The binder covers a patch of the target formed by one helix and a neighbouring strand. The helix presents M91, R92, F94, P95 and N98, with A99, G102 and A106 further along. The strand runs from A111 to G116, and two loop arginines, R109 and R118, sit at the edges. The patch therefore offers greasy side chains, an exposed strand backbone, a polar N98 and positive charge.

The target is 2-aminomuconate deaminase from Pseudomonadota, and the sequence used here may be one domain of it.

Target sequence: MNASPTESTRPQPLGAYPAHVRAGDFIYLSGTSARLPDGSIAGTTRHADGSVAHDIEVQTRTVIENMRSALAEAGADLSHCIDVTVFLTDMRDFPRYNAVYGEYFASARAARTTVGVRELPKPDMIVEMKAVAYLPQA

The binder is a 66-residue miniprotein.

Starting binder sequence: MKKMKSYQLTIFIKEPGKKYALVSQVFFERPEDATKKEVRAFAKPIVESVAKEYPGAEIWYVLKRL

The predicted pose of the binder on its target:
């Protein structure tokens, strides 16, 4: 049984976990996917025959733009990233993902690890990233 | 169920006037019956993609089966 403490007829959906957590001078981003505001995953094309295509370049760009937004909430940007972990469901996507990554991280030399994984939390996700940024507070 | 082996690709660069630097680590799996030649061929596009980020640099890598 579930009842809202204030209203039993309008249960509040659980919110998402925070996009970041600050610990001292470090900002820890949650794992970031190519989720769009409507809940769908960017770069997903569903064909009439039931097949699905995923565009690694579109998803990578969307992931990084979502990371940029999360960093901005903490007053940071991509140049403050010192450690990035990238998860790919198909390592053959590495060159195309990396080309997009390089567009955004050319001026930041974050330590980077890329790992091939069997799946991510949603079937349409083919890339996800997690980052730590360093931004001393004044 | 096909058995897989894990690999670690570690990529280093040497820019003019600088020391060697580790710039990327990549972890992936290939079928256990993949030959060394096939695994190197799989890794080659990854190394080349990283190399494009460092024009003019020398590139070195170590490919290790875990």

Both the structures and the verdicts on binding here are computed, not measured, so whether any of these designs really binds is unknown.

In the starting design, binder strand 2 pairs with the target strand: Q25 and F27 make backbone hydrogen bonds with R112, T114 and G116. Binder helix 1 lies against the target helix, with F42, I46, S49 and V50 facing M91, R92, F94, P95 and N98. E15 and E53 form salt bridges with R109 and R112. Each candidate adds its mutations to the incumbent, the best design so far, and replaces it only if predicted to bind better.

## F28P, F42Y and P45W

Kindly let me know what you would expect F28P, F42Y and P45W, made together, to do to the strength of binding, if anything.

Result: Probably weaken it; the candidate is predicted to bind worse, and the starting design remains the incumbent. In that design, F28 on strand 2 rests against target M91, F42 on helix 1 covers M91 and R92, and P45 only grazes P95. The model doesn't place the new side chains reliably, so their contacts are unknown. One likely factor is F28P, since proline fits poorly within a strand, but the three effects can't be separated.

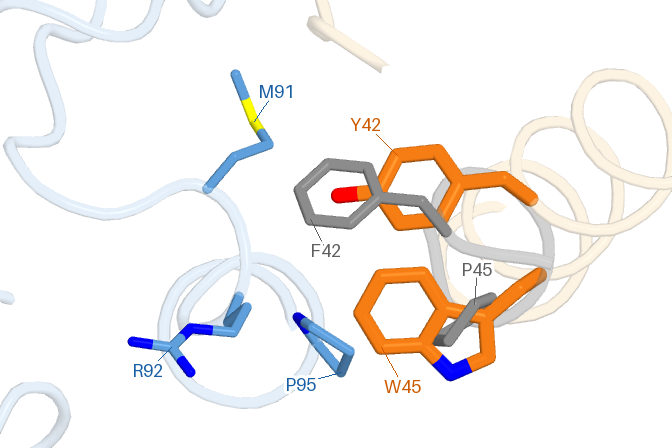
Close-up of P45W and F42Y near target residues M91, R92 and P95, with the old side chains gray, the new ones orange and the target's residues blue. Only one of the repeated predictions is pictured each time, with dashes for its possible hydrogen bonds; the text counts only contacts that most of the models share.

## K18A and S24I

I'm tempted to drop the K18A and S24I candidate from the panel. Would that mean missing a better binder?

Result: No, drop it; predicted binding declines, and the incumbent stays. K18, in a loop, has no steady contact with the target to lose. S24, on strand 2, lightly touches F94 and R112. The variant's own contacts can't be read with confidence. Perhaps a greasy isoleucine suits the neighbourhood of charged R112 less well than a small polar serine, though the pair isn't split.

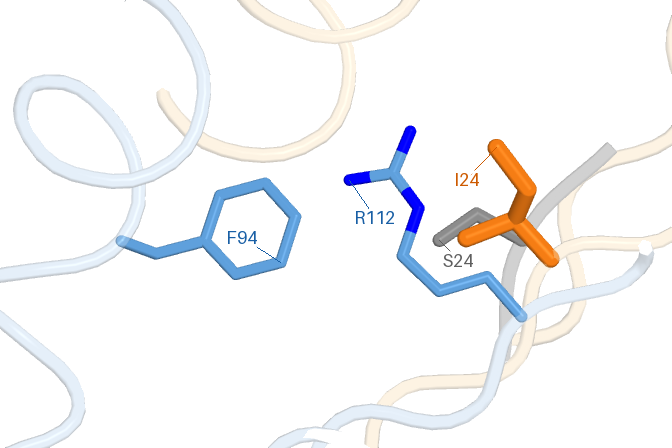
Close-up of S24I beside target residues F94 and R112.

## S49V and Y54Q

Is binding to the target preserved in the S49V, Y54Q variant?

Result: No, it's predicted to be reduced, and the incumbent is kept. S49 on helix 1 sits against F94 and P95 and hydrogen-bonds to N98 through both its backbone and its side chain. Y54, in the loop that follows, lies against R109. No dependable picture of the new contacts emerges. Valine can't replace the serine side chain's hydrogen bond, which may contribute to the loss; Y54Q may matter too.

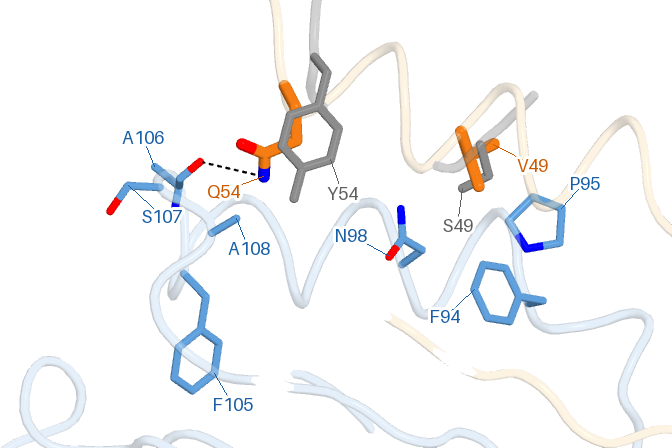
Close-up of S49V and Y54Q with target residues F94, P95, N98, F105, A106, S107 and A108.

## F27G, F42V and E53I

Kindly let me know what you would expect F27G, F42V and E53I to do to the strength of binding, if anything.

Result: Probably weaken it, and by a large margin; the incumbent stands. F27 on strand 2 covers T113 and V115 while its backbone pairs with T114 and G116. On helix 1, F42 covers M91 and R92, and E53 hydrogen-bonds to N98 and forms a salt bridge with R112. The replacements' positions are uncertain. Still, the changes remove two large aromatic side chains and a negative charge, so a broad loss of contact is a reasonable inference.

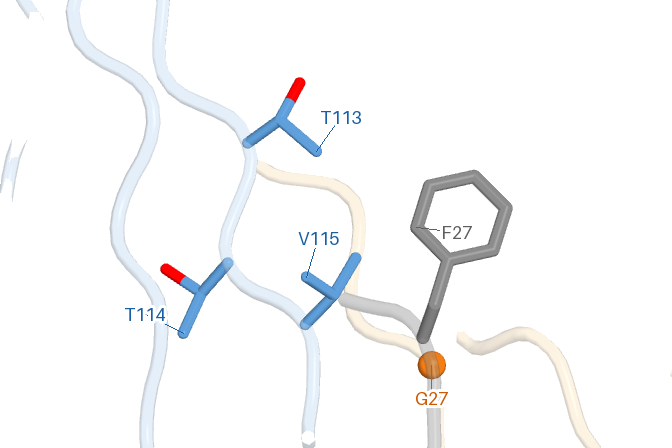
Close-up of F27G at target residues T113, T114 and V115.

## Q25S and I46Y

I'm tempted to drop Q25S with I46Y from the panel. Would that mean missing a better binder?

Result: No, drop it; binding is predicted to fall sharply, and the incumbent is unchanged. Q25 on strand 2 pairs through its backbone with R112 and T114. I46 on helix 1 sits against M91 and F94. The variant's interface isn't resolved well enough to show what replaces these contacts. Tyrosine brings a polar hydroxyl to a greasy contact, a possible cost, but Q25S could share the blame.

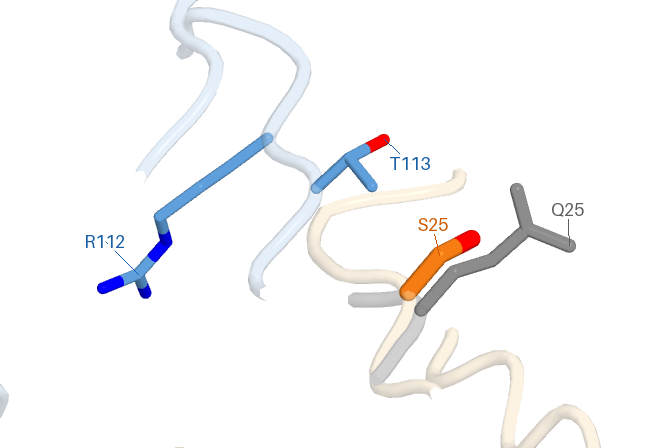
Close-up of Q25S near target residues R112 and T113.

## F27L, S49F and Y54R

Is binding to the target preserved in the F27L, S49F, Y54R variant?

Result: No, it's predicted to be greatly reduced, so the incumbent remains. Before the change, F27 covers T113 and V115, S49 hydrogen-bonds to N98, and Y54 lies against R109. Where the new side chains settle is unclear. S49F removes a hydrogen-bonding side chain, and Y54R sets a positive charge in a position that faced positive R109. Either could hurt, and F27L can't be judged alone.

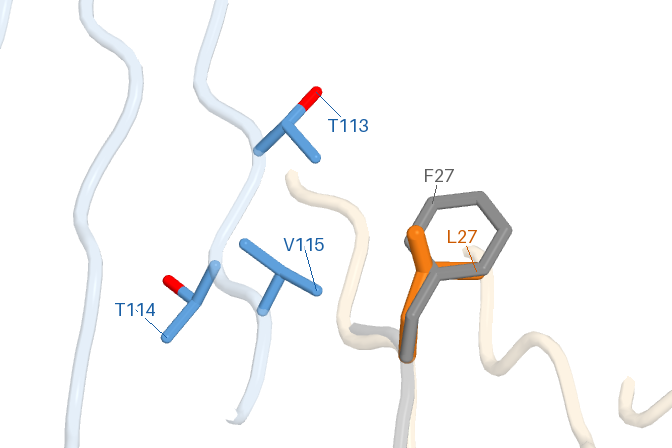
Close-up of F27L with target residues T113, T114 and V115.

## F27I and E53N

Kindly let me know what you would expect F27I and E53N to do to the strength of binding, if anything.

Result: Probably strengthen it; this candidate is predicted to bind better and becomes the incumbent. I27 keeps the backbone hydrogen bonds with T114 and G116 and still covers V115, but gives up the contact with T113. N53 keeps a hydrogen bond to N98 while losing E53's salt bridge with R112. On paper, that is a net loss of contacts, so they don't explain the gain. Nor is it clear which mutation brings it.

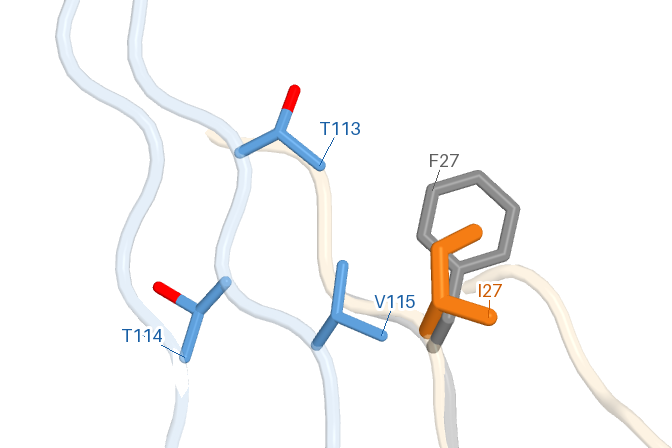
Close-up of F27I at target residues T113, T114 and V115.

## F28M and S49L

I'm tempted to drop F28M with S49L from the panel. Would that mean missing a better binder?

Result: No, drop it; predicted binding is far weaker, and the I27, N53 design stays the incumbent. F28 gives M91 an aromatic partner, and S49 holds N98 while resting on F94 and P95. The new arrangement can't be trusted in detail. Leucine has no polar group to offer N98, which probably counts against it, while the share due to F28M is unknown.

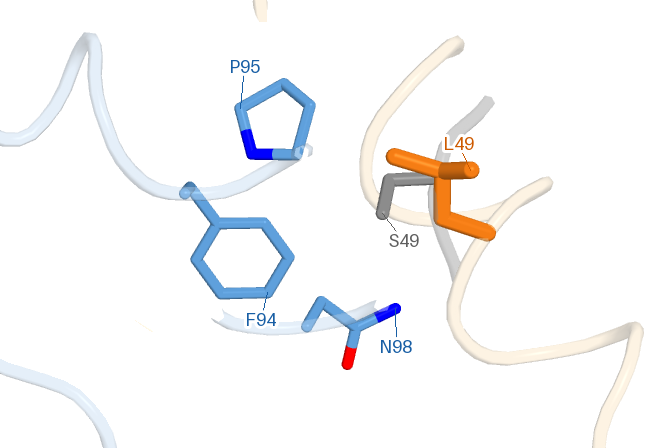
Close-up of S49L near target residues F94, P95 and N98.

## V26Y, I27N and S49F

Is binding to the target preserved in the V26Y, I27N, S49F variant?

Result: No, the prediction is a large reduction, and the incumbent holds. V26 on strand 2 nestles against M91, F94 and T114; its neighbour I27 covers V115 and pairs with T114 and G116; S49 hydrogen-bonds to N98. The candidate yields no reliable set of new contacts. I27N puts a polar side chain opposite greasy V115, a plausible handicap, but three simultaneous mutations leave the cause open.

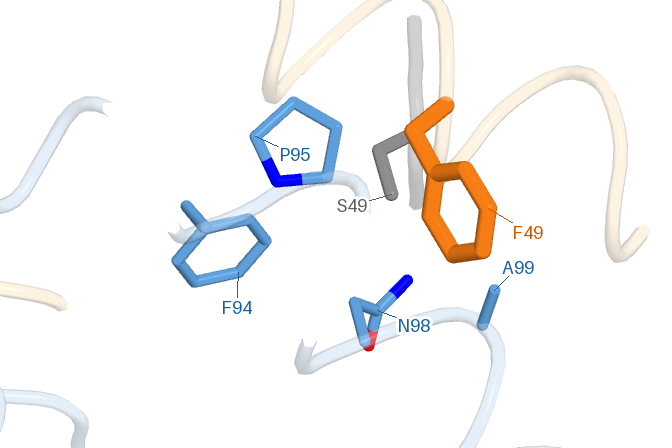
Close-up of S49F, laid onto the earlier design's pose, with target residues F94, P95, N98 and A99.

## I46E and V50I

Kindly let me know what you would expect I46E and V50I to do to the strength of binding, if anything.

Result: Probably weaken it severely; the incumbent is retained. Both positions lie on helix 1, where I46 meets M91 and F94, and V50 meets F94. The model is unsure how the altered helix sits. Placing a charged glutamate against two greasy side chains is the likelier problem, since V50I stays greasy and adds only a little bulk, but the candidate doesn't test them separately.

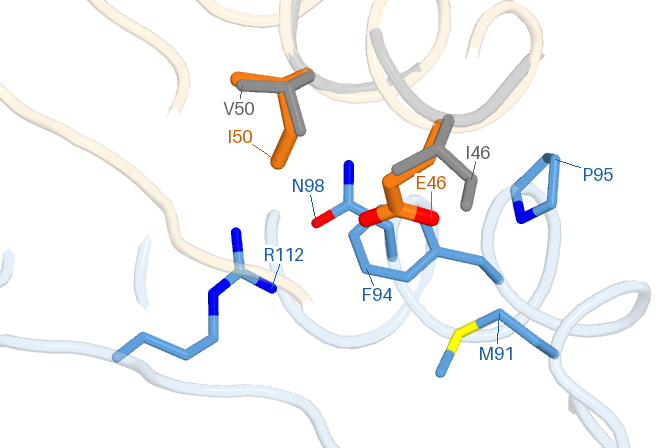
Close-up of I46E and V50I, laid onto the earlier design's pose, with target residues M91, F94, P95, N98 and R112.

## Q25L, F42Y and V50W

I'm tempted to drop Q25L, F42Y and V50W from the panel. Would that mean missing a better binder?

Result: No, drop it; binding is predicted to be much poorer, and the incumbent doesn't change. In the incumbent, Q25 hydrogen-bonds to T113 and lies against it, besides pairing by backbone with R112 and T114. F42 covers M91 and R92, and V50 touches F94. The replacement contacts remain undefined. Leucine can't make Q25's side-chain hydrogen bond, and tryptophan is far bulkier than valine; either may contribute.

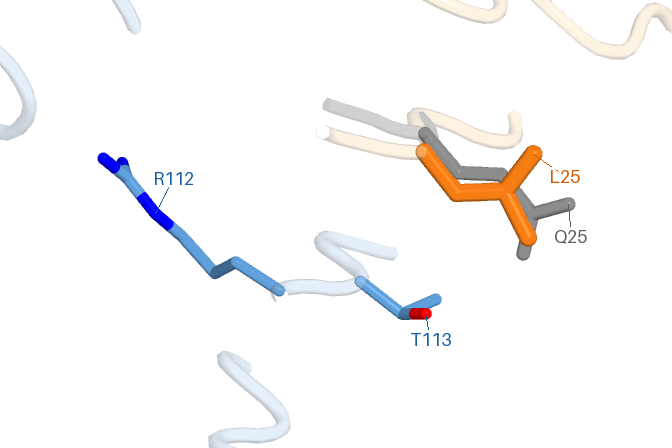
Close-up of Q25L beside target residues R112 and T113.

## I27T and S49I

Is binding to the target preserved in the I27T, S49I variant?

Result: No, it's predicted to be heavily reduced, and the incumbent survives. I27 covers V115 and pairs by backbone with T114 and G116, while S49 hydrogen-bonds to N98 and rests on F94 and P95. The variant's contacts can't be assigned. The two mutations reverse the local polarity: a polar side chain now faces V115, and a greasy one faces N98. That mismatch may explain the loss.

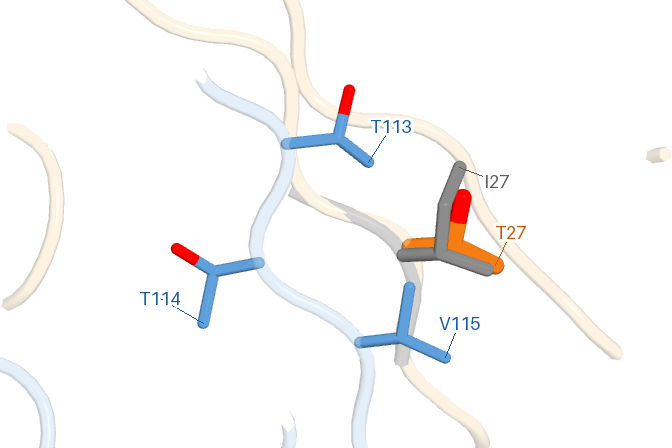
Close-up of I27T, laid onto the earlier design's pose, with target residues T113, T114 and V115.

## I27Y and S49L

Kindly let me know what you would expect I27Y and S49L to do to the strength of binding, if anything.

Result: Probably weaken it a great deal; the incumbent is still the I27, N53 design. The contacts at stake are again I27's with V115 and the target strand, and S49's with N98, F94 and P95. What the new residues touch is not known with confidence. Losing the serine's polar group next to N98 is a likely cost, though the much larger tyrosine may add its own.

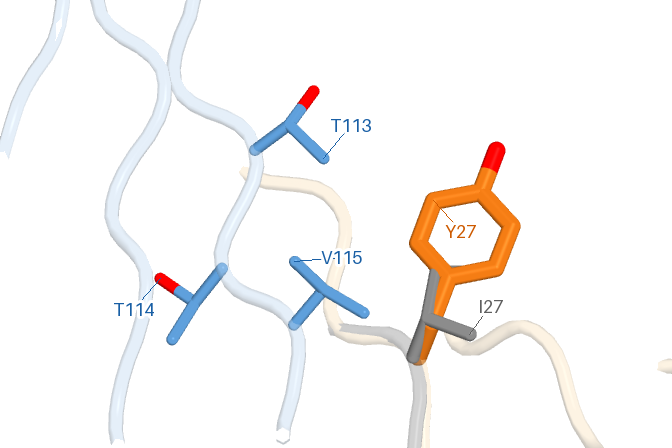
Close-up of I27Y near target residues T113, T114 and V115.

## Q8K, S24D and Q25K

I'm tempted to drop Q8K, S24D and Q25K from the panel. Would that mean missing a better binder?

Result: Yes, keep it; it is predicted to bind better and becomes the incumbent. D24 turns a light touch into close contact and a salt bridge with R112, whose earlier partner, E53, is gone. K25 keeps its backbone pairing with R112 and T114 and its contact with T113, but loses the side-chain hydrogen bond there. Residue 8, on strand 1, has no steady target contact before or after. Elsewhere, E15 gains a salt bridge with R109, and I46 loses touch with M91. The opposite charges at D24 and R112 offer the clearest likely reason, though the mutations aren't tested apart.

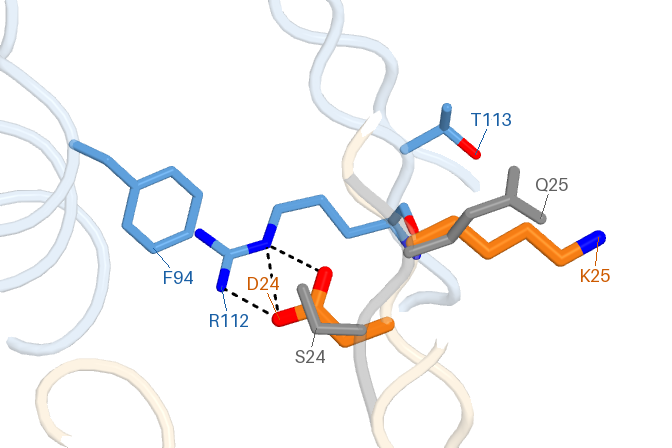
Close-up of Q25K and S24D with target residues F94, R112 and T113.

## K18Q and R30S

Is binding to the target preserved in the K18Q, R30S variant?

Result: Yes, essentially preserved; the prediction is about level, so the incumbent isn't replaced. K18 lies against R109 despite their like charges, and Q18 stays there while adding a hydrogen bond. R30, on strand 2, sits near R92, also with like charge, whereas S30 makes no steady contact. Easing two repulsions might be expected to help, yet no clear gain appears, and the contacts don't say why.

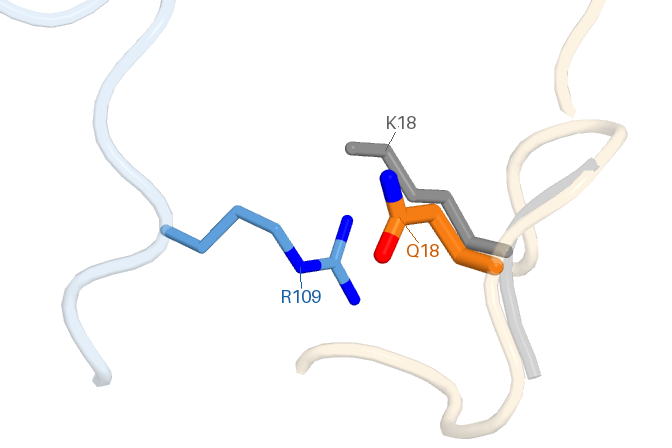
Close-up of K18Q beside target residue R109.

## A21P and I46F

Kindly let me know what you would expect A21P and I46F to do to the strength of binding, if anything.

Result: Probably strengthen it; the candidate is predicted to bind better and takes over as the incumbent. F46 on helix 1 covers both M91 and F94, where I46 in the previous incumbent reaches only F94. V26 gives up its contact with M91 in exchange. Residue 21, in a loop, grazes R109 either way. A larger, fully greasy aromatic ring probably suits this pocket, but a contribution from A21P can't be excluded.

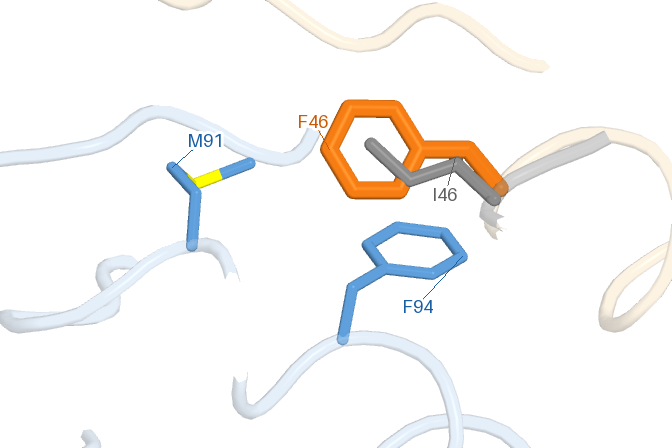
Close-up of I46F at target residues M91 and F94.

## The best design

Which design comes out on top? It is this last incumbent, carrying Q8K, A21P, S24D, Q25K, F27I, I46F and E53N, and predicted to bind far better than the starting design.

Final binder sequence: MKKMKSYKLTIFIKEPGKKYPLVDKVIFERPEDATKKEVRAFAKPFVESVAKNYPGAEIWYVLKRL

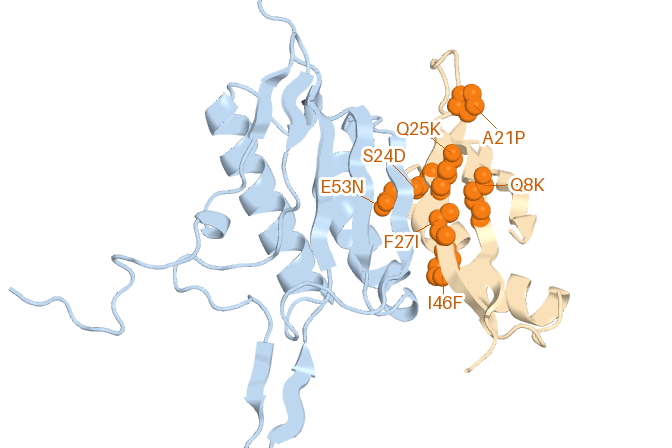
The whole final complex, with the target pale blue, the binder pale orange and the side chains that differ from the start shown as orange spheres.

## What does this target want from a binder?

The predictions favor a strand that pairs with R112, T114 and G116, beside a helix with a greasy face and a polar end. Most mutations are tested in combination, so these lessons are tentative.

On the helix, position 46 favors a large greasy side chain against M91 and F94: phenylalanine appears in a better candidate, tyrosine and glutamate only in much worse ones. F42 and V50 are best left alone, as no candidate that changes them improves. S49 looks like the position to protect, because every candidate that swaps it for a greasy residue is predicted to be worse. Position 53 tolerates asparagine, which keeps a hydrogen bond to N98.

On the strand, position 27 favors isoleucine against V115; the candidates with glycine, leucine, asparagine, threonine or tyrosine there all do much worse. V26 and F28 have no successful replacement. Position 24 favors a negative charge facing R112, and position 25 accepts lysine, but not serine or leucine in the combinations tried.

Around R109, the predictions favor keeping E15's negative charge and Y54, while position 18 seems forgiving of glutamine. The main things to avoid are polar or charged groups against M91 and F94, and greasy ones in place of S49 beside N98.